Side-chain swaps in a minibinder against peptide chain release factor N(5)-glutamine methyltransferase

Target sequence: MTPNQQAFLDQYLAQFSEAERNDIPQFLAEYFCADEYNANECARLIGLGIKTASCSLKAGYDIDDEPLPVVGRLTVVLDWNATPICIVKLTSVEICPFNQVTEAFAQSEGEGDGTYAWWRKAHIDFFNQYAQEIGVSFTEESELVLERFEKVYPV

Starting binder, 77 residues: GEKSLEEKIREAFERALPLYREFVEGVEDPSDVVVKVKLRIFKVEDEDGNEVPGFRLKVTMYNKEEPGWQLRLHLYR

Predicted starting complex, target first:
């Protein structure tokens, strides 16, 4: 974290004892997605409490040889300029085939018009492109990493 | 004209550089800073259906004395 990002996180951490802070498995500063529009839109929606979930293609973790997200991780959500917007706590991680993602989860992503049909269209297009980028196929059975989180700061 | 792939990759690294400088300002010993870089180059379809080269760049920064405290940047063509 940069000093400014750390100072923002420290405002939240001030309520905790040293023992409680030591139980937090990871601290990350990150923006969502990889382009300006989506990074800023995701940060806006998360900051408003509208977006409380995210998903990604599991094959991406496998190819990058990266561990899955750890429950309890705190993330300082950044905008595209790396400015801290809010802090979220990861509350669940689940592996789920694309065609088994529930309407409730899709609605929790807070994107588009809030419908399952919109969510499916957007994510089919996104995951087809991402799968092509990493050299895998995307199908209805492709495994996703489903993340749920809650905004914990500011309240 | 359109920028070359090399120029786009260079610009992506140039976005990361100020954040690296800010990160290092917060570290007691700059030699403790680890920067992990993953660059993938691939082919993607543009809006017209043409195959063009693209890239994905991920930069992760941390202090090796505090490895659980990370900054991660996603930079894309």
């Amino acid at each position: 974290m940069t000093p400014n990002q750390q100072a923002f996180l420290d405002q939240y951490l001030a309520q905790f004892s040293e023992a409680e802070r030591n139980d937090i498995p990871q601290f990350l500063a990150e923006y969502f997605c990889a382009d300006e529009y989506n990074a800023n839109e995701c940060a806006r929606l998360i900051g408003l409490g509208i977006k409380t979930a995210s998903c990604s293609l599991k094959a991406g973790y496998d190819i990058d040889d990266e561990p899955l997200p750890v429950v309890g991780r705190l993330t300082v959500v950044l905008d595209w300029n790396a400015t801290p917007i809010c802090i979220v706590k990861l509350t669940s991680v689940e592996i789920c085939p694309f065609n088994q993602v529930t309407e409730a989860f899709a609605q929790s992503e807070g994107e588009g018009d809030g419908t399952y049909a919109w969510w499916r269209k957007a994510h089919i297009d996104f995951f087809n492109q991402y799968a092509q980028e990493i050299g895998v196929s995307f199908t209805e059975e492709s495994e996703l990493v489903l993340e749920r989180f809650e905004k914990v700061y500011p309240v | 004209g359109e920028k070359s792939l090399e120029e786009k990759i260079r610009e992506a690294f140039e976005r990361a550089l100020p954040l690296y400088r800010e990160f290092v300002e917060g570290v007691e010993d700059p030699s403790d800073v680890v920067v992990k870089v993953k660059l993938r180059i691939f082919k993607v379809e543009d809006e017209d259906g043409n195959e063009v080269p693209g890239f994905r760049l991920k930069v992760t920064m941390y202090n090796k004395e505090e490895p659980g405290w990370q900054l991660r940047l996603h930079l894309y063509r």

The binder's third strand pairs with the methyltransferase's strand at Phe27 and Ala29. Its first helix lies against target Met1, Thr2, Trp80 and Ala82, while its first two strands present basic side chains to target Asp64, Glu66 and Glu133. All structures here are computed, and each effect comes from comparing modelled interfaces rather than from measurement. Every variant is built on and judged against the parent sequence, meaning the best design so far.

1. What does R40K do? Arg40, in the binder's first strand, forms a salt bridge with target Asp64 and a hydrogen bond to the backbone of Ile63. Prediction: The rank is about the same, and the parent sequence stays. Lysine gives up both contacts and only grazes target Glu133, which suggests that neither is essential.

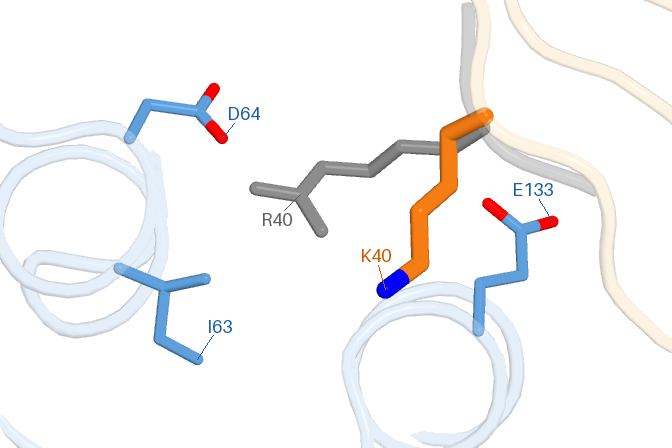
R40K, with the old side chain in gray, the new one in orange, and target Ile63, Asp64 and Glu133 in blue. Throughout, dashed lines are the polar contacts of just the one model drawn; the text goes by what most predictions agree on, which may be fewer bonds.

2. Binder Glu22, in the first helix, rests against target Thr2, and binder Phe42, in the first strand, against target Glu133. How does E22Y/F42Y fare? Prediction: It ranks far lower. The binder cannot be placed reliably on the target, so no contacts explain the drop, and either tyrosine could be responsible.

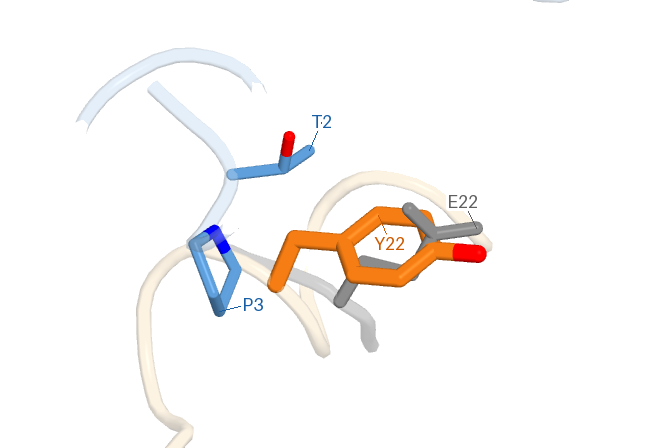
E22Y beside target Thr2 and Pro3.

3. What follows from L19Y/E45D? Leu19 in the binder's first helix touches target Ala82, while Glu45 in its first strand just reaches target Gln132. Prediction: Little change in affinity is expected. Tyr19 keeps the Ala82 contact and meets target Asn81, bonding to its backbone, while Asp45 stays peripheral. Binder Arg40 also gains target Ile134, but these additions bring no evident advantage.

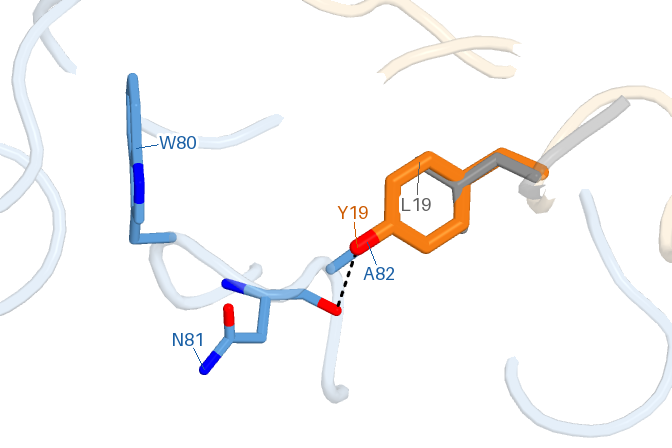
L19Y with target Trp80, Asn81 and Ala82.

4. His74, in the binder's third strand, hydrogen-bonds to target Glu30, lies against Glu30 and Ala34, and makes a backbone hydrogen bond to Tyr31. Does H74L matter? Prediction: The variant ranks about level with the parent sequence. Leucine loses Glu30 but keeps the backbone bond and the Ala34 contact, which may be enough here.

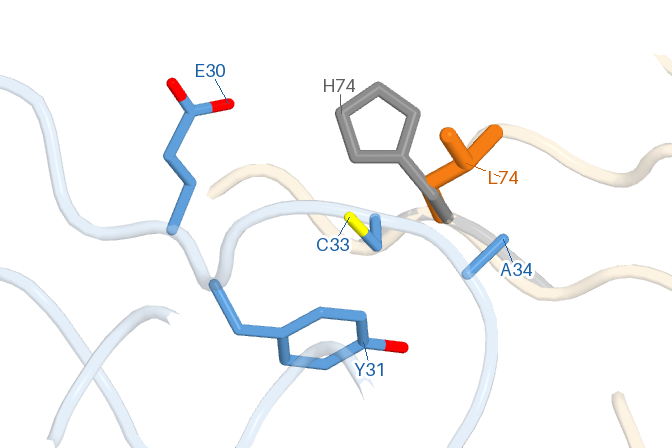
H74L near target Glu30, Tyr31, Cys33 and Ala34.

5. How does E22W/R56V compare? Binder Glu22 touches target Thr2, and Arg56, in the binder's second strand, lies on target Tyr130 and pairs with Glu133. Prediction: The swaps are expected to reduce affinity sharply. No dependable binding arrangement emerges. Added bulk near the target's N-terminus and the removal of a charge pair are both plausible causes.

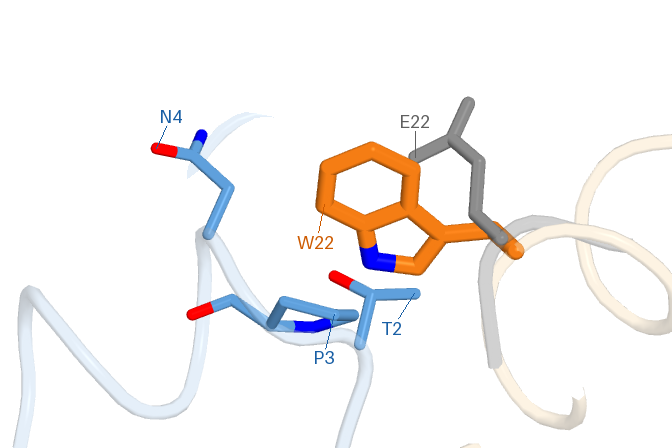
E22W laid onto the earlier design's pose, with target Thr2, Pro3 and Asn4.

6. Binder Phe42 sets its ring against target Glu133. What is the effect of F42I? Prediction: The rank hardly moves. Isoleucine touches the same glutamate, so a branched aliphatic side chain seems to serve as well as the ring.

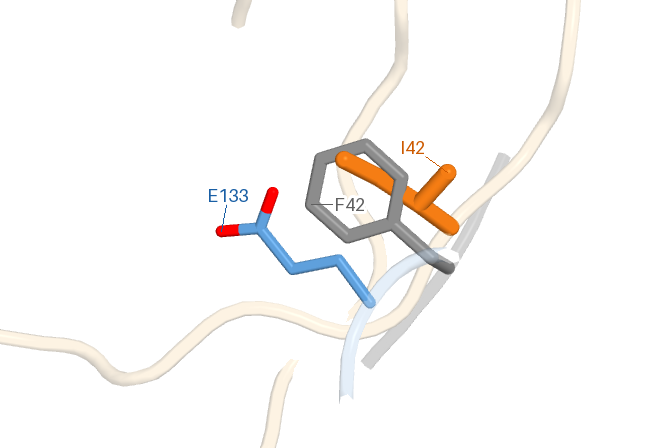
F42I next to target Glu133.

7. Arg72, in the binder's third strand, pairs its backbone with target Ala29, contacts Leu28, and forms a salt bridge with Glu30, close to the target's own Arg73. Where does R72D rank? Prediction: It ranks lower. Aspartate retains the backbone pairing and the Leu28 contact but puts a negative charge beside target Glu30. Repulsion probably outweighs a new salt bridge from binder Lys36 to target Glu66.

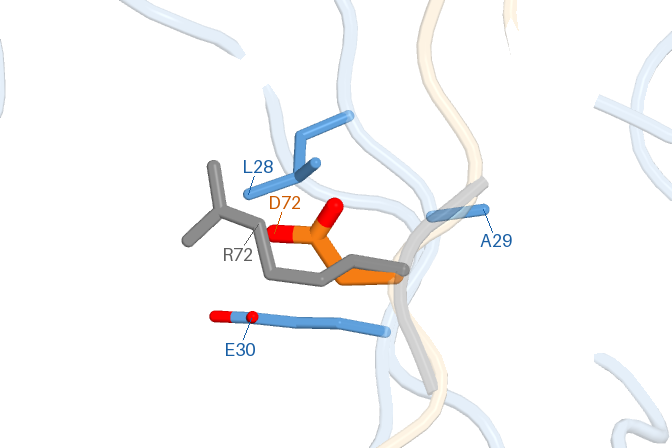
R72D with target Leu28, Ala29 and Glu30.

8. What happens with E22Y/L71M? Binder Glu22 meets target Thr2, and Leu71, in the binder's third strand, sits on target Ala29. Prediction: A large loss of affinity is expected. Tyr22 contacts target Thr2 and Pro3, while Met71 only brushes Ala29 and its surroundings. Binder Lys38 and His74 lose their bonds to target Glu66 and Glu30, respectively. Either swap might unsettle the fit.

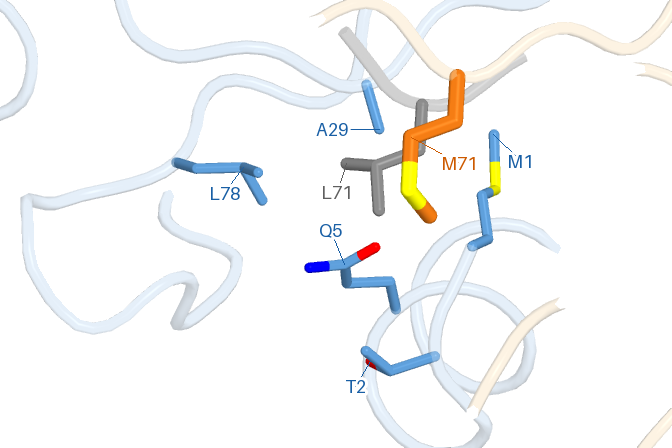
L71M among target Met1, Thr2, Gln5, Ala29 and Leu78.

9. Val44, in the binder's first strand, touches target Gln129, and binder Leu71 touches target Ala29. How does V44T/L71I do? Prediction: This variant ranks lower. Both new side chains make only glancing contact, and the salt bridges from binder Lys38 to target Glu66 and binder Arg72 to target Glu30 disappear. Leucine's shape may fit best at 71, though its swap is not tested alone.

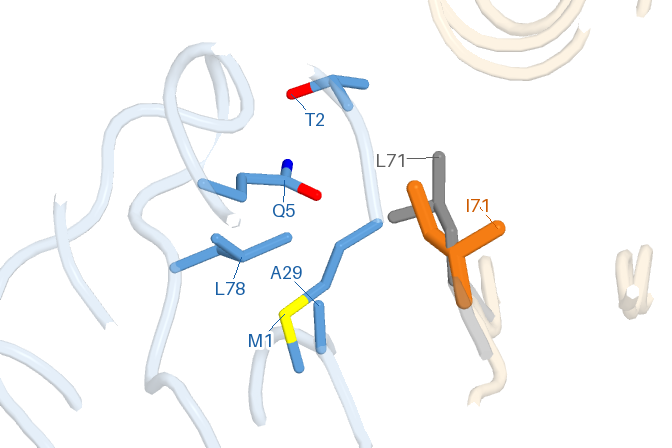
L71I among target Met1, Thr2, Gln5, Ala29 and Leu78.

10. What does R72Y/L73K do to the third strand? Binder Arg72 engages target Leu28, Ala29 and Glu30, while binder Leu73 scarcely reaches target Tyr31. Prediction: The pair is expected to reduce affinity. The binder shifts, with Tyr72 on target Tyr31 and Lys73 bridging to target Glu30. Binder Gly68 loses its backbone bond to target Phe27, so altered strand pairing is a likely cost.

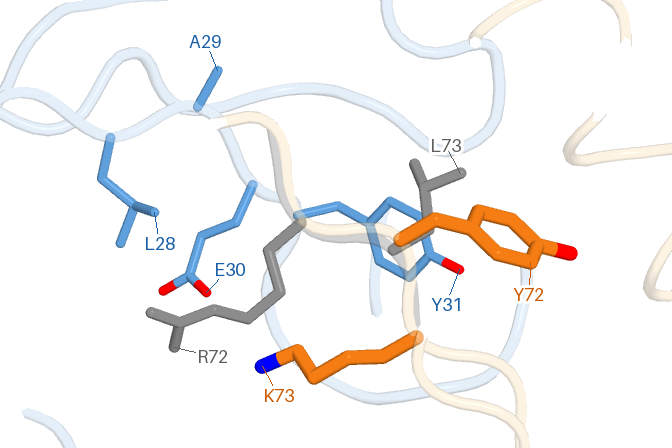
R72Y/L73K along target Leu28, Ala29, Glu30 and Tyr31.

11. Binder Val44 rests on target Gln129, and Gly68, in the loop before the binder's third strand, shares a backbone hydrogen bond with target Phe27. How does V44K/G68N fare? Prediction: It ranks higher and becomes the parent sequence. Lys44 only skims Gln129, and Asn68 keeps the backbone bond. Elsewhere, binder Tyr76 gains a backbone bond with target Ala34, binder Leu75 meets target Trp80, and binder Arg40 meets target Ile134. The extended pairing may explain the gain, which cannot be assigned to either swap alone.

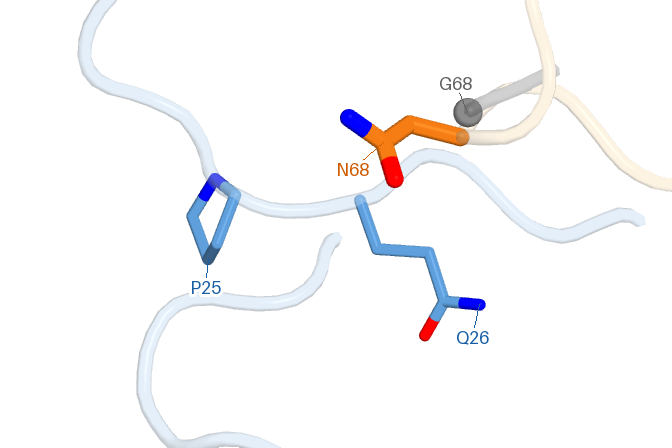
G68N beside target Pro25 and Gln26.

12. Binder Arg72 still bridges to target Glu30 while lying near target Arg73. What comes of R72H? Prediction: Expected affinity is about unchanged. Histidine preserves the packing and backbone pairing, hydrogen-bonds to Glu30 and avoids the like-charge contact. A neutral polar partner appears adequate for this glutamate.

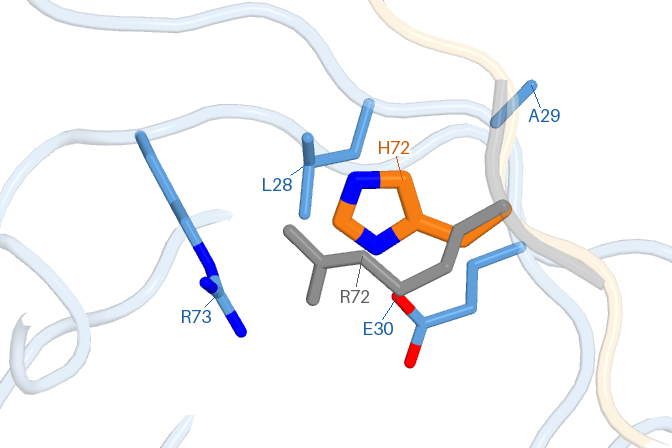
R72H with target Leu28, Ala29, Glu30 and Arg73.

13. Does K36Y change the rank? Lys36, in the binder's first strand, makes only faint contact with target Glu66. Prediction: The variant stays about even with the parent sequence. Tyr36 finds no lasting partner on the target, and binder Arg72 loses its salt bridge to target Glu30 at no apparent cost.

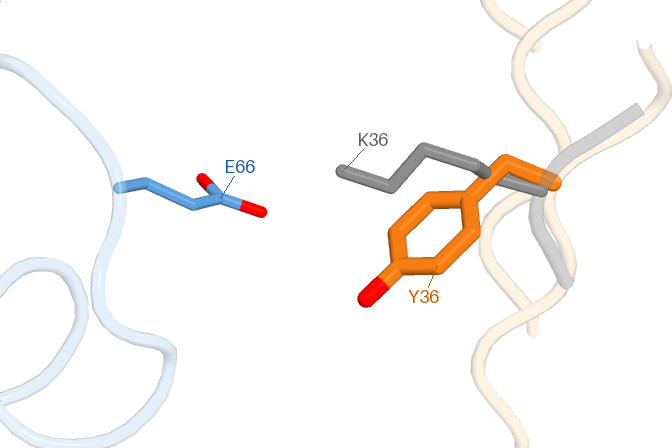
K36Y and target Glu66.

14. What about K36H, at the same binder lysine on the fringe of target Glu66? Prediction: It too ranks about the same. Histidine makes no consistent target contact, suggesting that this position contributes little to the interface.

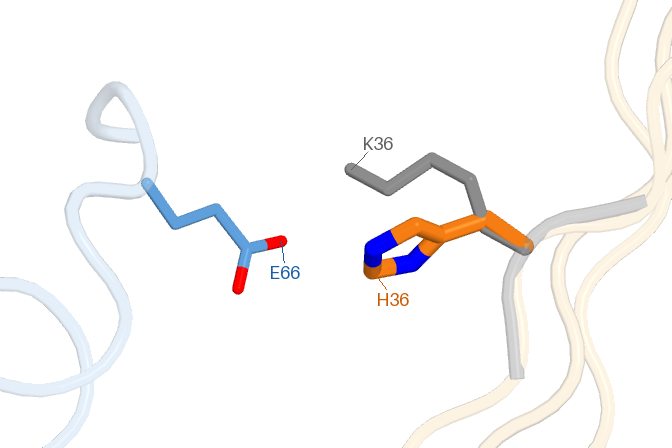
K36H and target Glu66.

15. Binder Glu22 lies against target Thr2, and binder His74 contacts target Glu30, Tyr31 and Ala34. Where does E22Y/H74L land? Prediction: It ranks far lower. Tyr22 presses on target Thr2 and Pro3, and Leu74 retains only Ala34. Because H74L alone is neutral in variant 4, suspicion falls on the tyrosine, although the parent sequence differs.

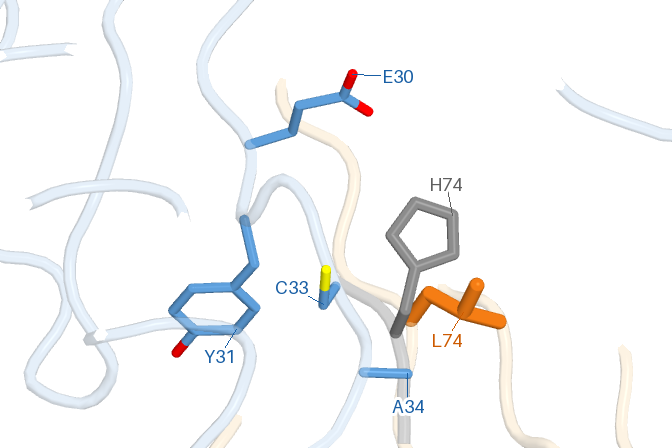
H74L with target Glu30, Tyr31, Cys33 and Ala34.

16. How does G26I/F42Y compare? Gly26, in the binder's first helix, just grazes target Pro3, and binder Phe42 rests on target Glu133. Prediction: The swaps are expected to reduce affinity greatly. Ile26 now sits against Pro3 and Tyr42 adds a hydrogen bond to Glu133, while binder Arg40 loses target Ile134. Crowding at the target's N-terminus is possible, but F42Y also appears in variant 2, and the contacts do not settle the cause.

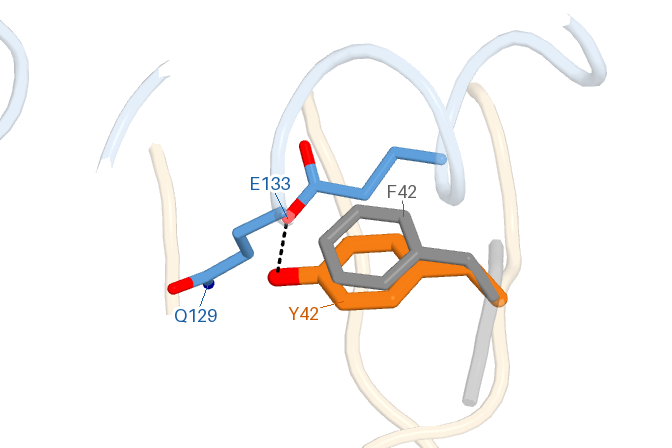
F42Y near target Gln129 and Glu133.

17. Arg15, in the binder's first helix, lies on target Trp80 and bonds to its backbone. Lys38, in the binder's first strand, does likewise with target Asp64 and bridges to Glu66. What does R15F/K38Y do? Prediction: It ranks lower. Phe15 touches target Tyr31 and Trp80 without the hydrogen bond, and Tyr38 bonds to Asp64 without the salt bridge. Binder Arg72 switches from target Glu30 to Glu66. The rings may compensate poorly for the lost polar contacts.

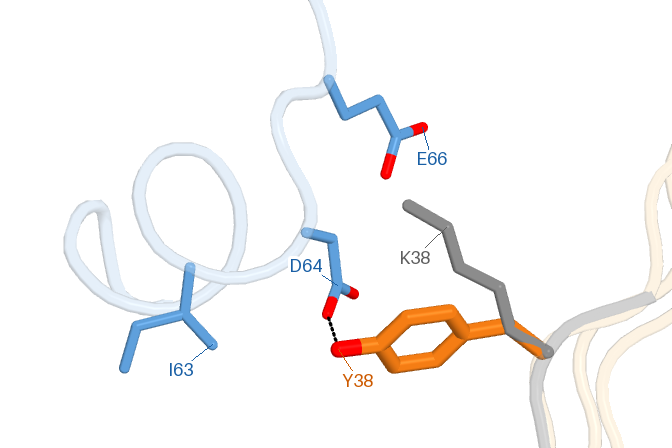
K38Y with target Ile63, Asp64 and Glu66.

18. What results from F23N/W69M? Phe23, in the binder's first helix, touches target Met1, and Trp69, opening its third strand, contacts target Gln6, Leu9 and Phe27. Prediction: The rank is essentially unchanged. Asn23 hydrogen-bonds to the backbone of Met1, and Met69 lies against Met1 and Phe27. Both aromatic side chains seem replaceable, though opposing effects could be cancelling.

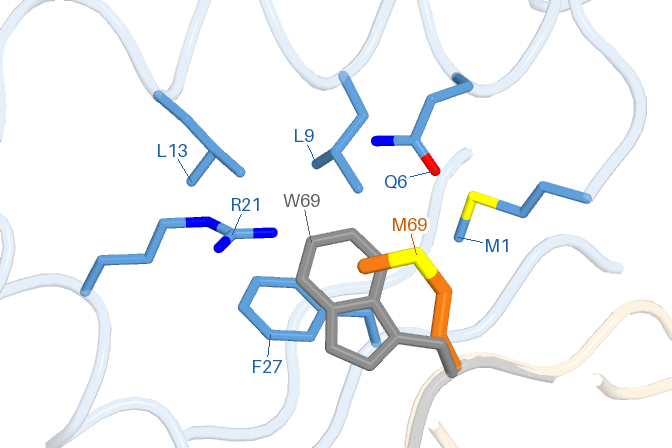
W69M among target Met1, Gln6, Leu9, Leu13, Arg21 and Phe27.

19. With binder Trp69 still against target Gln6, Leu9 and Phe27, how does W69V fare? Prediction: The swap is expected to enhance affinity and is carried forward. Valine contacts target Met1 and Phe27, while binder Arg72 loses its salt bridge to target Glu30. Methionine reaches the same residues in variant 18, so contacts alone do not explain the gain. Valine's compact shape and preference for strands may help.

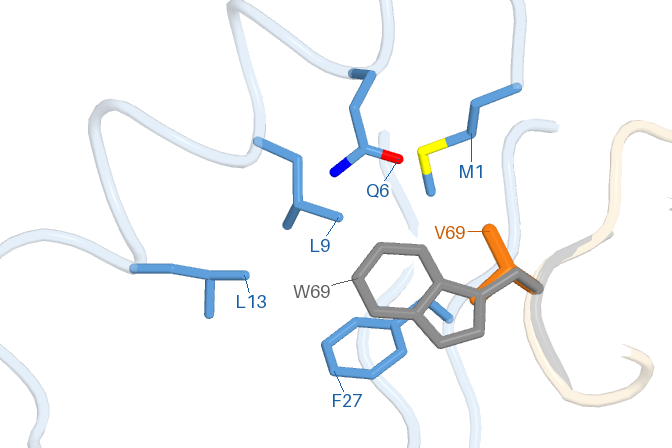
W69V among target Met1, Gln6, Leu9, Leu13 and Phe27.

The best design carries V44K/G68N/W69V. It ranks far higher than the starting binder, and its interface is predicted with confidence.

Final sequence: GEKSLEEKIREAFERALPLYREFVEGVEDPSDVVVKVKLRIFKKEDEDGNEVPGFRLKVTMYNKEEPNVQLRLHLYR

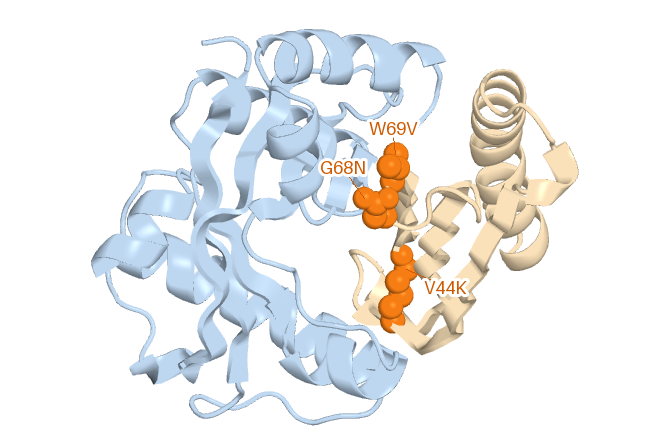
The whole final complex, with the target in pale blue, the binder in pale orange and the side chains that differ from the start as orange spheres.

The predictions favor a binder whose backbone pairs with target Phe27, Ala29 and Ala34, here through binder Asn68, Gln70, Arg72 and Tyr76. Along that stretch they prefer valine to tryptophan at 69, and they support keeping leucine at 71 and either arginine or histidine at 72. Position 74 accepts histidine or leucine, and binder Leu75 covers target Trp80. Binder Lys44 and Asn68 are supported only as a pair.

On one flank, the favored design offers basic Lys38, Arg40, Arg56 and Lys58 to target Asp64, Glu66 and Glu133, with a nonpolar phenylalanine or isoleucine at binder position 42. On the other, binder Arg15 and Leu19 meet target Trp80 and Ala82, while binder Glu22 and Phe23 meet the target's N-terminus.

The predictions argue against an acidic residue at binder position 72 and against aromatic bulk at 22, which accompanies a large drop every time it appears, though always with a second swap. Isoleucine at 26, tyrosine at 42, the R72Y/L73K pair and removal of the positive charge at 15, 38 or 56 also call for caution, since each occurs only in combinations that rank lower.